A proline followed by two arginines, all on one strand, marked the site on the WYL domain-containing protein against which these nanobody variants were compared. The proline offered a small nonpolar surface right beside two long, positively charged side chains. Every structure here was computed, and every statement about binding rested on a prediction, not a measurement.

Target sequence: MNVYEALAEMRRLSEEDRSFSFSFMSYNPTKGTSDGIVYVRRGVLRHRETKEHNKNADLIEGYTDLETGEPRRFYQPLLMTFNGQKLILV

Starting nanobody: EVQLVESGGGLVKPGGSLRLSCAASGFTFSEYSMAWFRQAPGKEREFVSAILTDGFTVYADSVKGRFTISRDNAKNSLYLQMNSLRAEDTAVYYCAADLVDNAGSGPESYDVWGQGTLVTVSS

The two are predicted to dock like this:
Amino acid sequence: MNVYEALAEMRRLSEEDRSFSFSFMSYNPTKGTSDGIVYVRRGVLRHRETKEHNKNADLIEGYTDLETGEPRRFYQPLLMTFNGQKLILV
Amino acid sequence: EVQLVESGGGLVKPGGSLRLSCAASGFTFSEYSMAWFRQAPGKEREFVSAILTDGFTVYADSVKGRFTISRDNAKNSLYLQMNSLRAEDTAVYYCAADLVDNAGSGPESYDVWGQGTLVTVSS
Repeated sequence: MNVYEALAEMRRLSEEDRSFSFSFMSYNPTKGTSDGIVYVRRGVLRHRETKEHNKNADLIEGYTDLETGEPRRFYQPLLMTFNGQKLILV
Repeated sequence: EVQLVESGGGLVKPGGSLRLSCAASGFTFSEYSMAWFRQAPGKEREFVSAILTDGFTVYADSVKGRFTISRDNAKNSLYLQMNSLRAEDTAVYYCAADLVDNAGSGPESYDVWGQGTLVTVSS
């Protein structure tokens, strides 16, 4: 499964109110650093916010972490697994 | 200089109410998502509520129906109305802002924090 297919499936499941697991590499865009892999046990995507201050806004996926209720995000190129499957680059 | 300053904490009996405030300065407040976190003694800091730039609000399950987040962009202020308080709500409450669109876990997603305000719920 490639990242594109995983993102499409995440969007489809989210429209059905069905959660999924995934992981991604954390990323601080100001420092250019990562604190390692983030694992999401139960998540659903939300619609994208307008990010006028961020030129890379088209690469951001917003999600709700259902374990905490917290709105979080990941960067699409940094997505690593989906429902236990390792993803390949396109 | 970017700052967040919480106020409104105090001692309250179970079932009571408090309203927390967070005054923001040094950034364009209306352009950023804001959140409340709390930390009880001996526990990790946990998410309470967030309000996004489009006005969408999110709550941790433990506070849904009791807490209400709001913001006043004209006053650069974030609020948390806490009703039906319980002993387990006792914690230091922190205001947080996401200025950099960090993709992290929990508190790592927020890069600006206030010093906190103590809420004690006790008989």

Residues were numbered sequentially along each chain, not by an antibody scheme. At the start, the binder's framework residue Phe47 and its CDR2 residues Ala50, Leu52 and Val58 gathered around that proline, target Pro71. In the binder's CDR3, Asp98 formed a salt bridge with target Arg73, while the backbone of residues 101 to 103 hydrogen-bonded to target Tyr75, Arg73 and Tyr27. This design served as the first lead, and all replacements were made in the binder.

## Variant 1: L99R

L99R replaced a CDR3 leucine that only grazed target His53. Predicted binding was far stronger, and the variant became the current lead.

Arg99 itself just brushed target Thr30 and Arg73, but its surroundings shifted. Binder Asp98 gained a salt bridge to target Arg72, binder Ser33 bonded to target Arg73, and binder Phe56 met target Arg46. Some contacts disappeared, including the salt bridge from binder Asp101 to target Lys51. The benefit probably came from this resettling more than from the arginine's own contacts.

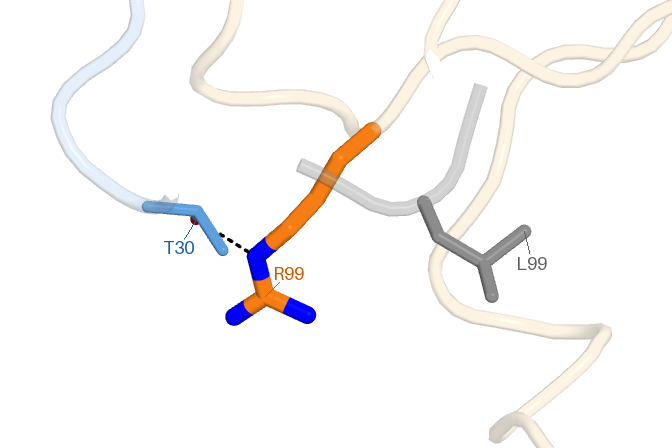
L99R beside target Thr30, with the old side chain in gray, the new one in orange and the target in blue. The close-ups each come from a single predicted structure, whose polar contacts are dashed; a bond that most other predictions lack is treated as absent in the text.

## Variant 2: S105D and D111E

In CDR3, S105D changed a serine resting on target Val38, and D111E lengthened an aspartate hydrogen-bonded to target Asn28. This variant was expected to be a far weaker binder than the current lead.

Asp105 formed a salt bridge with target Arg72, but binder Asp98, Gly106 and Ser109 all lost their bonds to that arginine. Glu111 also let go of the bond to target Asn28. One new charge pair may have displaced a whole network, although neither replacement was tested alone.

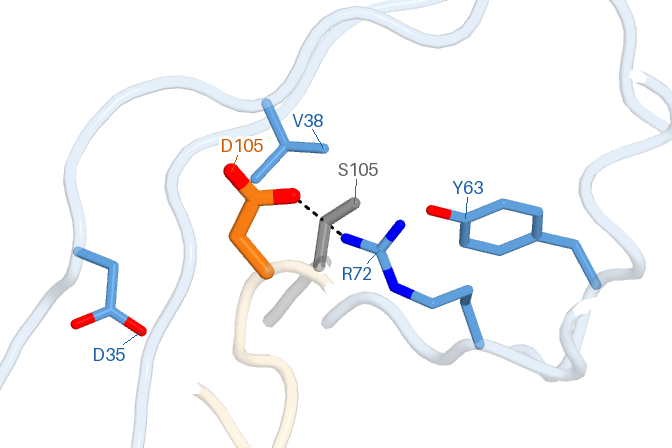
S105D among target Asp35, Val38, Tyr63 and Arg72.

## Variant 3: V100Y

Binder Val100, in CDR3, lay against target Glu49 and bonded through its backbone to target Arg73. With V100Y, predicted binding was far weaker, so the lead stood.

The complex could not be placed reliably, leaving no trustworthy contacts to interpret. Perhaps the larger ring did not fit the loop as it was then arranged.

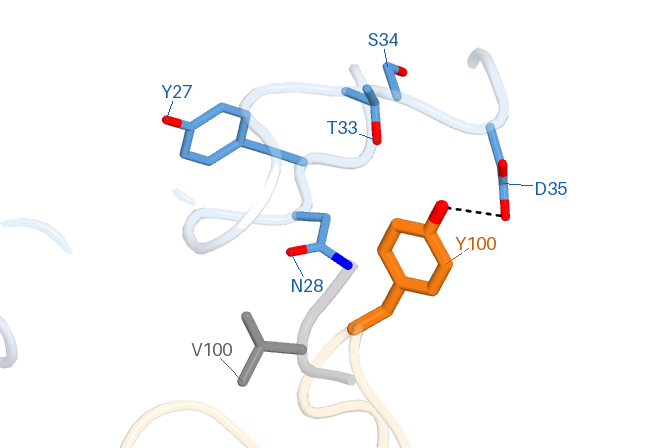
V100Y, with the old binder laid onto the new pose, near target Tyr27, Asn28 and Asp35.

## Variant 4: T53N

T53N altered a CDR2 threonine whose backbone bonded to target Glu49. The result was expected to be a weaker binder and was set aside.

Asn53 bonded instead to the backbone of target His53. Meanwhile target Arg73 lost its salt bridge with binder Asp98 and its hydrogen bond with binder Asn102, losses that plausibly outweighed the new contacts.

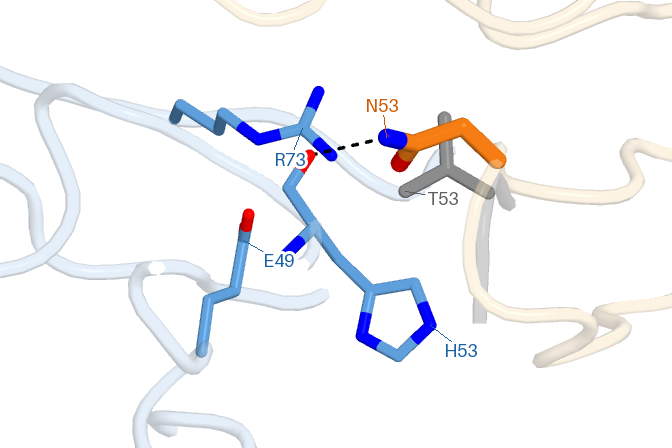
T53N with target Glu49, His53 and Arg73.

## Variant 5: V58A and D98E

V58A trimmed a CDR2 valine sitting on target Pro71, while D98E extended the CDR3 aspartate paired with target Arg72 and Arg73. Predicted binding was stronger, and both replacements joined L99R in the current lead.

Ala58 still touched the proline, and binder Phe56 now reached it too. Glu98 kept only the salt bridge to target Arg72, while binder Thr53 and Asp54 picked up contacts with target His53. A smaller residue 58 may have let CDR2 settle differently, but the credit could not be divided between the two replacements.

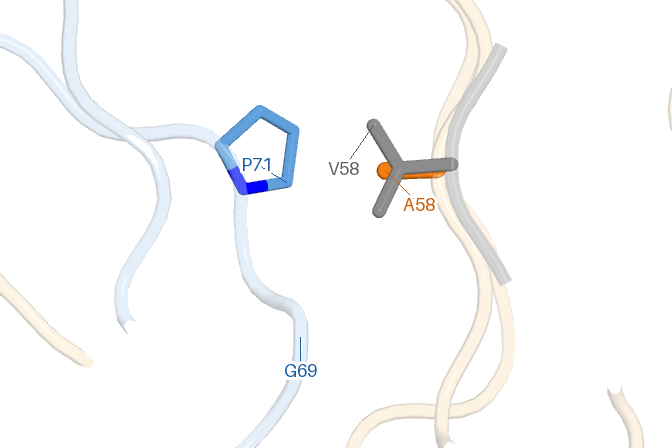
V58A next to target Gly69 and Pro71.

## Variant 6: F56Y

F56Y added a hydroxyl to the CDR2 ring lying against target Arg46 and Pro71. Predicted binding was essentially unchanged, and the lead kept phenylalanine.

Tyr56 made the same contacts, suggesting that the ring did the work and the hydroxyl added little.

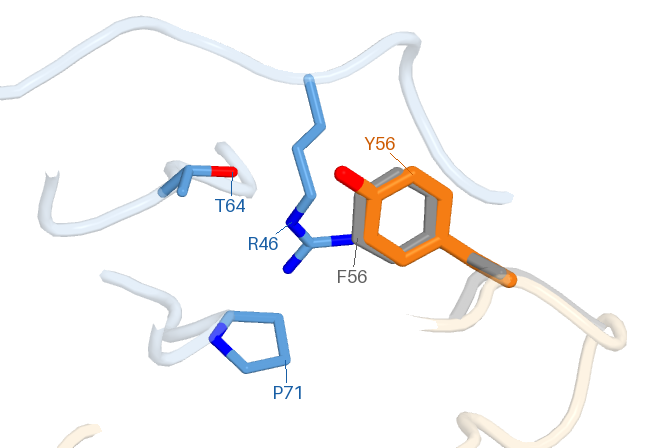
F56Y with target Arg46, Thr64 and Pro71.

## Variant 7: V100Y

V100Y was now made in a lead carrying Ala58 and Glu98, where Val100 touched target Asn54 and Arg73 and bonded to both through its backbone. The variant was expected to be a stronger binder and became the current lead.

Tyr100 leaned on target Asn54 and retained the backbone bond to target Arg73. That arginine also gained a salt bridge from binder Glu98, a backbone bond from binder Asn102 and packing from binder Ala103, which likely explained the improvement. The contrast with variant 3 showed how much a replacement's effect could depend on the rest of the sequence.

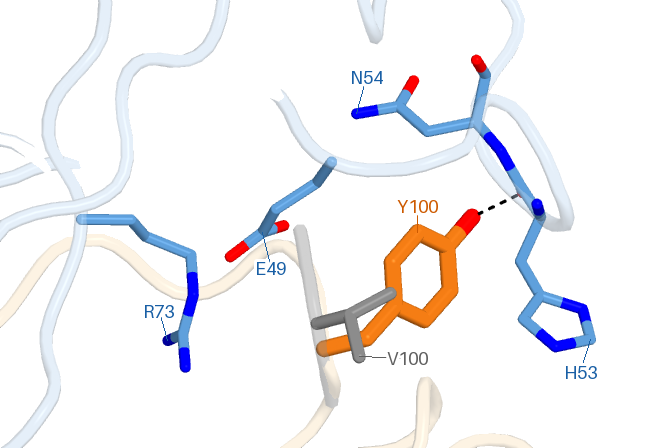
V100Y among target Glu49, His53, Asn54 and Arg73.

## Variant 8: D101G

D101G removed the side chain of a CDR3 aspartate that touched target Pro29 and made a backbone bond to target Tyr75. Predicted binding came out weaker, so aspartate stayed.

Gly101 preserved the backbone bond but lost the proline contact, and binder Gly106 no longer bonded to target Arg72. Reduced packing and a more flexible loop were both reasonable explanations.

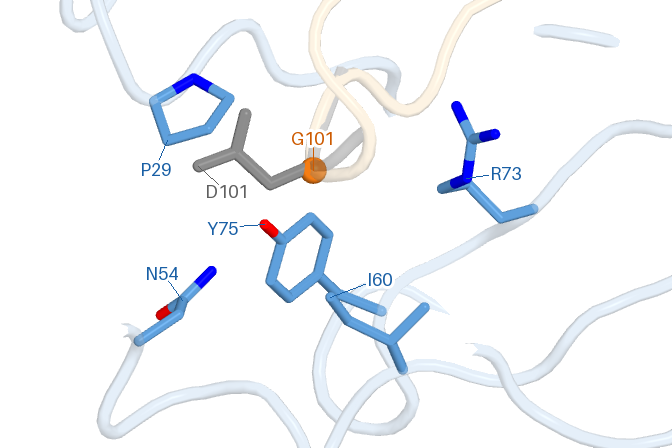
D101G near target Pro29, Arg73 and Tyr75.

## Variant 9: F56W and Y110H

F56W enlarged the CDR2 ring on target Arg46 and Pro71, and Y110H changed a CDR3 tyrosine that skimmed target Glu70 and Arg72. The pair left predicted binding about the same and was not kept.

Trp56 reached target His47 as well, while His110 remained peripheral. Position 56 appeared to accept any of the three aromatic rings tried, with no evident reward for extra surface.

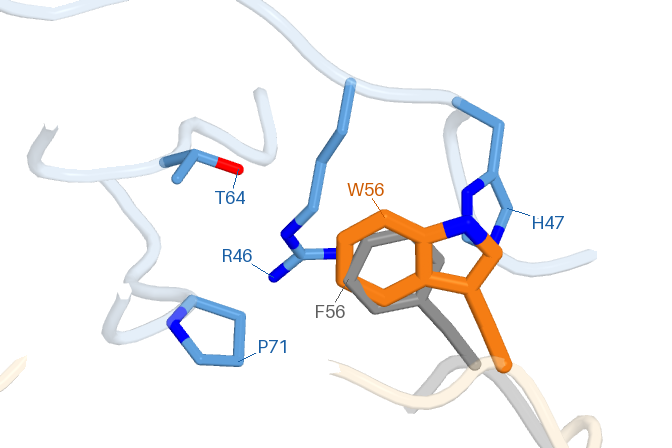
F56W with target Arg46, His47, Thr64 and Pro71.

## Variant 10: Y100L

Y100L exchanged the CDR3 tyrosine, which lay on target Asn54 with its backbone bonded to target Arg73, for a branched aliphatic residue. This was expected to be a weaker binder, and tyrosine remained.

Leu100 still contacted both target residues. However, binder Ser33 and Ala103 lost contacts with target Arg73, and binder Gly106 lost its bond to target Arg72. The cost therefore seemed to be indirect, paid around the arginines.

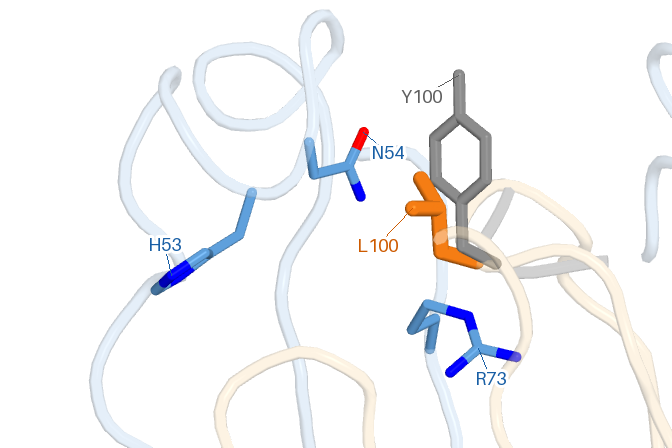
Y100L beside target His53, Asn54 and Arg73.

## Variant 11: G104S

G104S gave a side chain to a CDR3 glycine in faint contact with target Phe24, Ser26, Val38, Tyr63 and Arg72. Predicted binding held level, and the lead did not change.

The Ser104 backbone bonded to target Arg72 while binder Gly106 lost its own bond there, apparently an even trade.

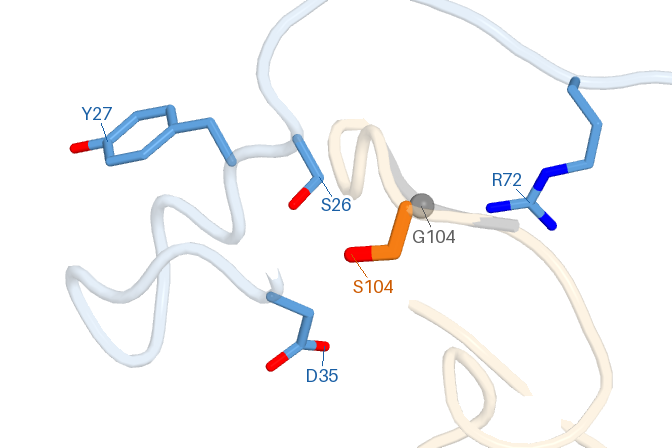
G104S with target Ser26, Tyr27, Asp35 and Arg72.

## Variant 12: T53E

T53E put an acid in CDR2 where the current lead's threonine scarcely reached target His53. The variant was expected to bind about as well as the lead and was not adopted.

Glu53 sat near target Glu49, another negative charge. The lack of a clear penalty suggested that this position was exposed enough for water to soften the repulsion.

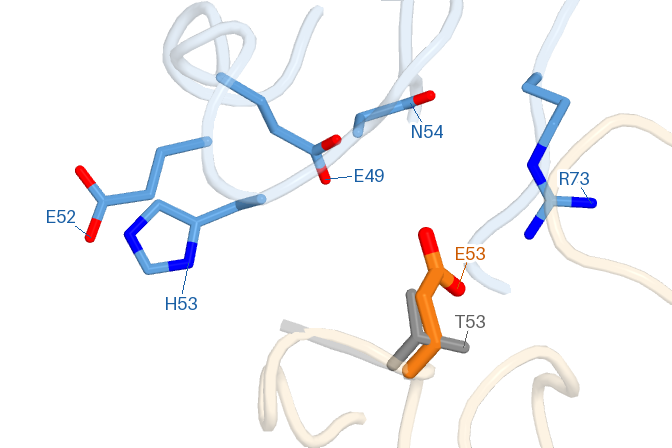
T53E near target Glu49, Glu52 and His53.

## Variant 13: T53A and Y100A

T53A shortened the same CDR2 threonine beside target His53, and Y100A removed the CDR3 ring resting on target Asn54. Predicted binding was about the same, and neither alanine was carried forward.

Ala53 stayed marginal. Ala100 lost the packing but kept the backbone bond to target Arg73. The ring was thus dispensable, at least alongside T53A, and the contacts did not fully explain why alanine matched tyrosine when valine and leucine fell short.

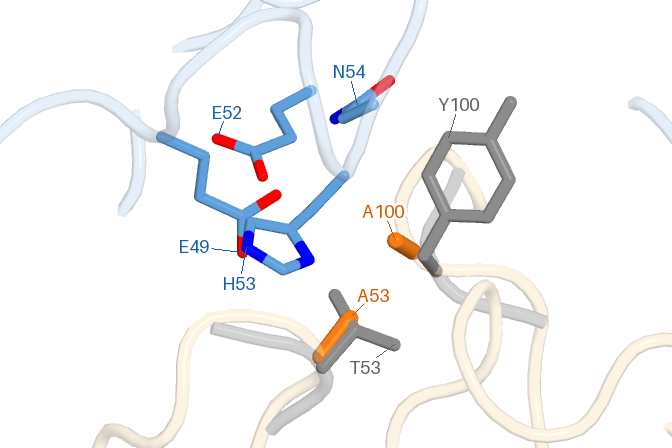
Y100A and T53A with target Glu49, Glu52, His53 and Asn54.

## Variant 14: A103E

Binder Ala103, in CDR3, nestled against target Arg73 and Tyr75 and shared a backbone-to-backbone hydrogen bond with target Tyr27. The A103E variant was expected to be a far weaker binder and was dropped.

Glu103 kept those contacts and added others, including target Phe24, Ser26 and Phe74, while binder Ser105 and Gly106 lost their holds on target Val38 and Arg72. A carboxylate is costly to strip of water, and forcing one into this largely aromatic pocket probably also pushed the neighbouring loop aside.

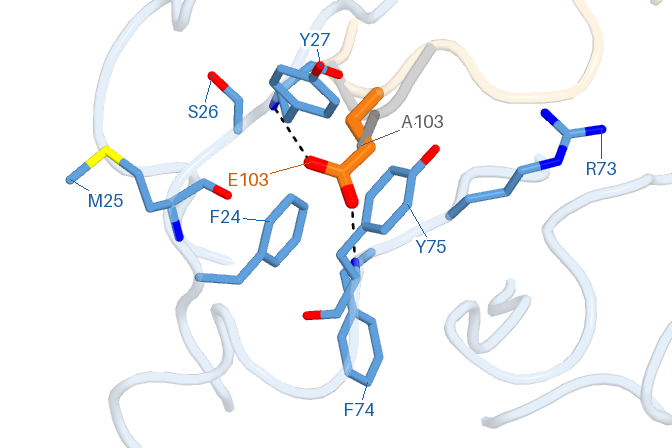
A103E among target Phe24, Tyr27, Arg73, Phe74 and Tyr75.

## Variant 15: R99T and Y110W

R99T and Y110W changed two lightly engaged CDR3 residues, the first near target Thr30 and Arg73 and the second near target Glu70 and Arg72. No real difference in predicted binding followed, and the lead stood.

Thr99 stayed at the fringe, and Trp110 lay against target Arg72. Unless the tryptophan masked a loss, position 99 did not need a positive charge, so variant 1 may have profited mainly from removing leucine.

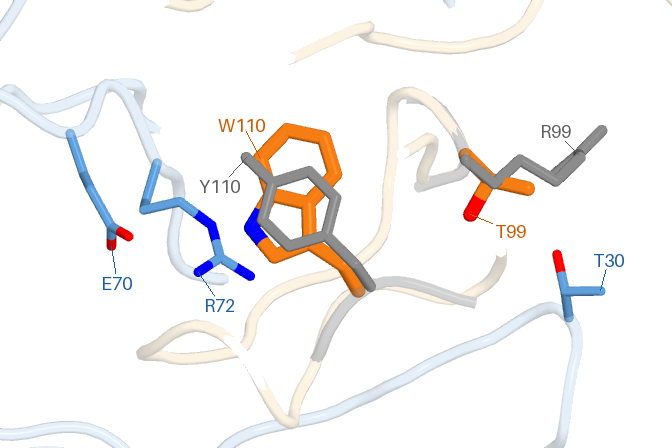
R99T and Y110W with target Thr30, Glu70 and Arg72.

## Variant 16: G104Q

G104Q placed a long polar side chain on the CDR3 glycine that hovered near target Ser26, Arg72 and their neighbours. Predicted binding was comparable to the lead's, so glycine stayed.

Gln104 hydrogen-bonded to target Asn28 and Asp35, and through its backbone to target Arg72. As with serine at this position, binder Ser33 and Gly106 lost their bonds to the target arginines, possibly cancelling the gains.

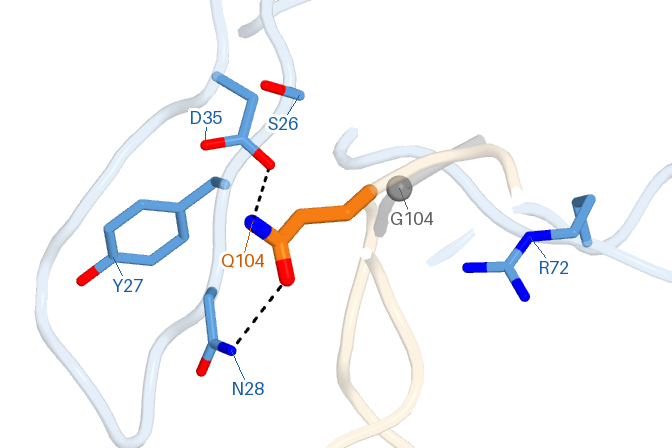
G104Q near target Asn28, Asp35 and Arg72.

## Variant 17: S109T

S109T added a methyl group to a CDR3 serine hydrogen-bonded to target Arg72. The variant was expected to be a similar binder and did not replace the lead.

Thr109 lost that bond, as did binder Gly106, while binder Tyr110 gained one to target Glu70. The serine's bond seemed replaceable.

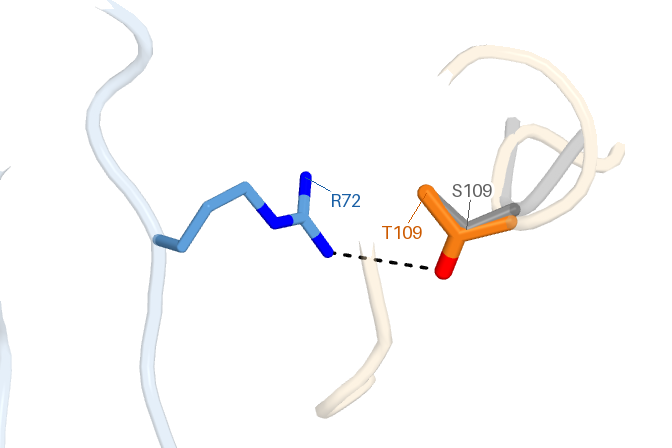
S109T beside target Arg72.

## The resulting design and the target's preferences

The best design overall was variant 7, carrying V58A, D98E, L99R and V100Y. It was expected to be a far stronger binder than the start, and its interface was modelled with confidence.

Final sequence: EVQLVESGGGLVKPGGSLRLSCAASGFTFSEYSMAWFRQAPGKEREFVSAILTDGFTAYADSVKGRFTISRDNAKNSLYLQMNSLRAEDTAVYYCAAERYDNAGSGPESYDVWGQGTLVTVSS

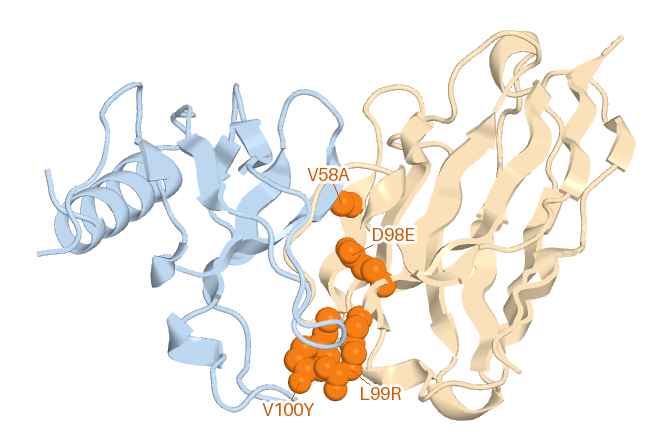
The whole final complex, with the target in pale blue, the binder in pale orange and the side chains that differ from the start as orange spheres.

The predictions favored a nonpolar cradle for target Pro71, built from binder Phe47, Ala50, Leu52, an aromatic residue at 56 and alanine at 58. They also favored a network around target Arg72 and Arg73, with an acid at binder position 98 and backbone bonds from CDR3. Ala58 and Glu98 were supported only as a pair, and tyrosine suited binder position 100 only once that pair was present. Elsewhere in the binder, the preference was for a small, uncharged residue at 103 and for keeping Asp101, while positions 104, 109 and 110 tolerated the changes tried.

The binder choices to avoid, by these predictions, were leucine at 99 or 100, asparagine at 53, glycine at 101, glutamate at 103, and Asp105 combined with Glu111. New contacts often failed to help when existing bonds to the two target arginines were lost in exchange.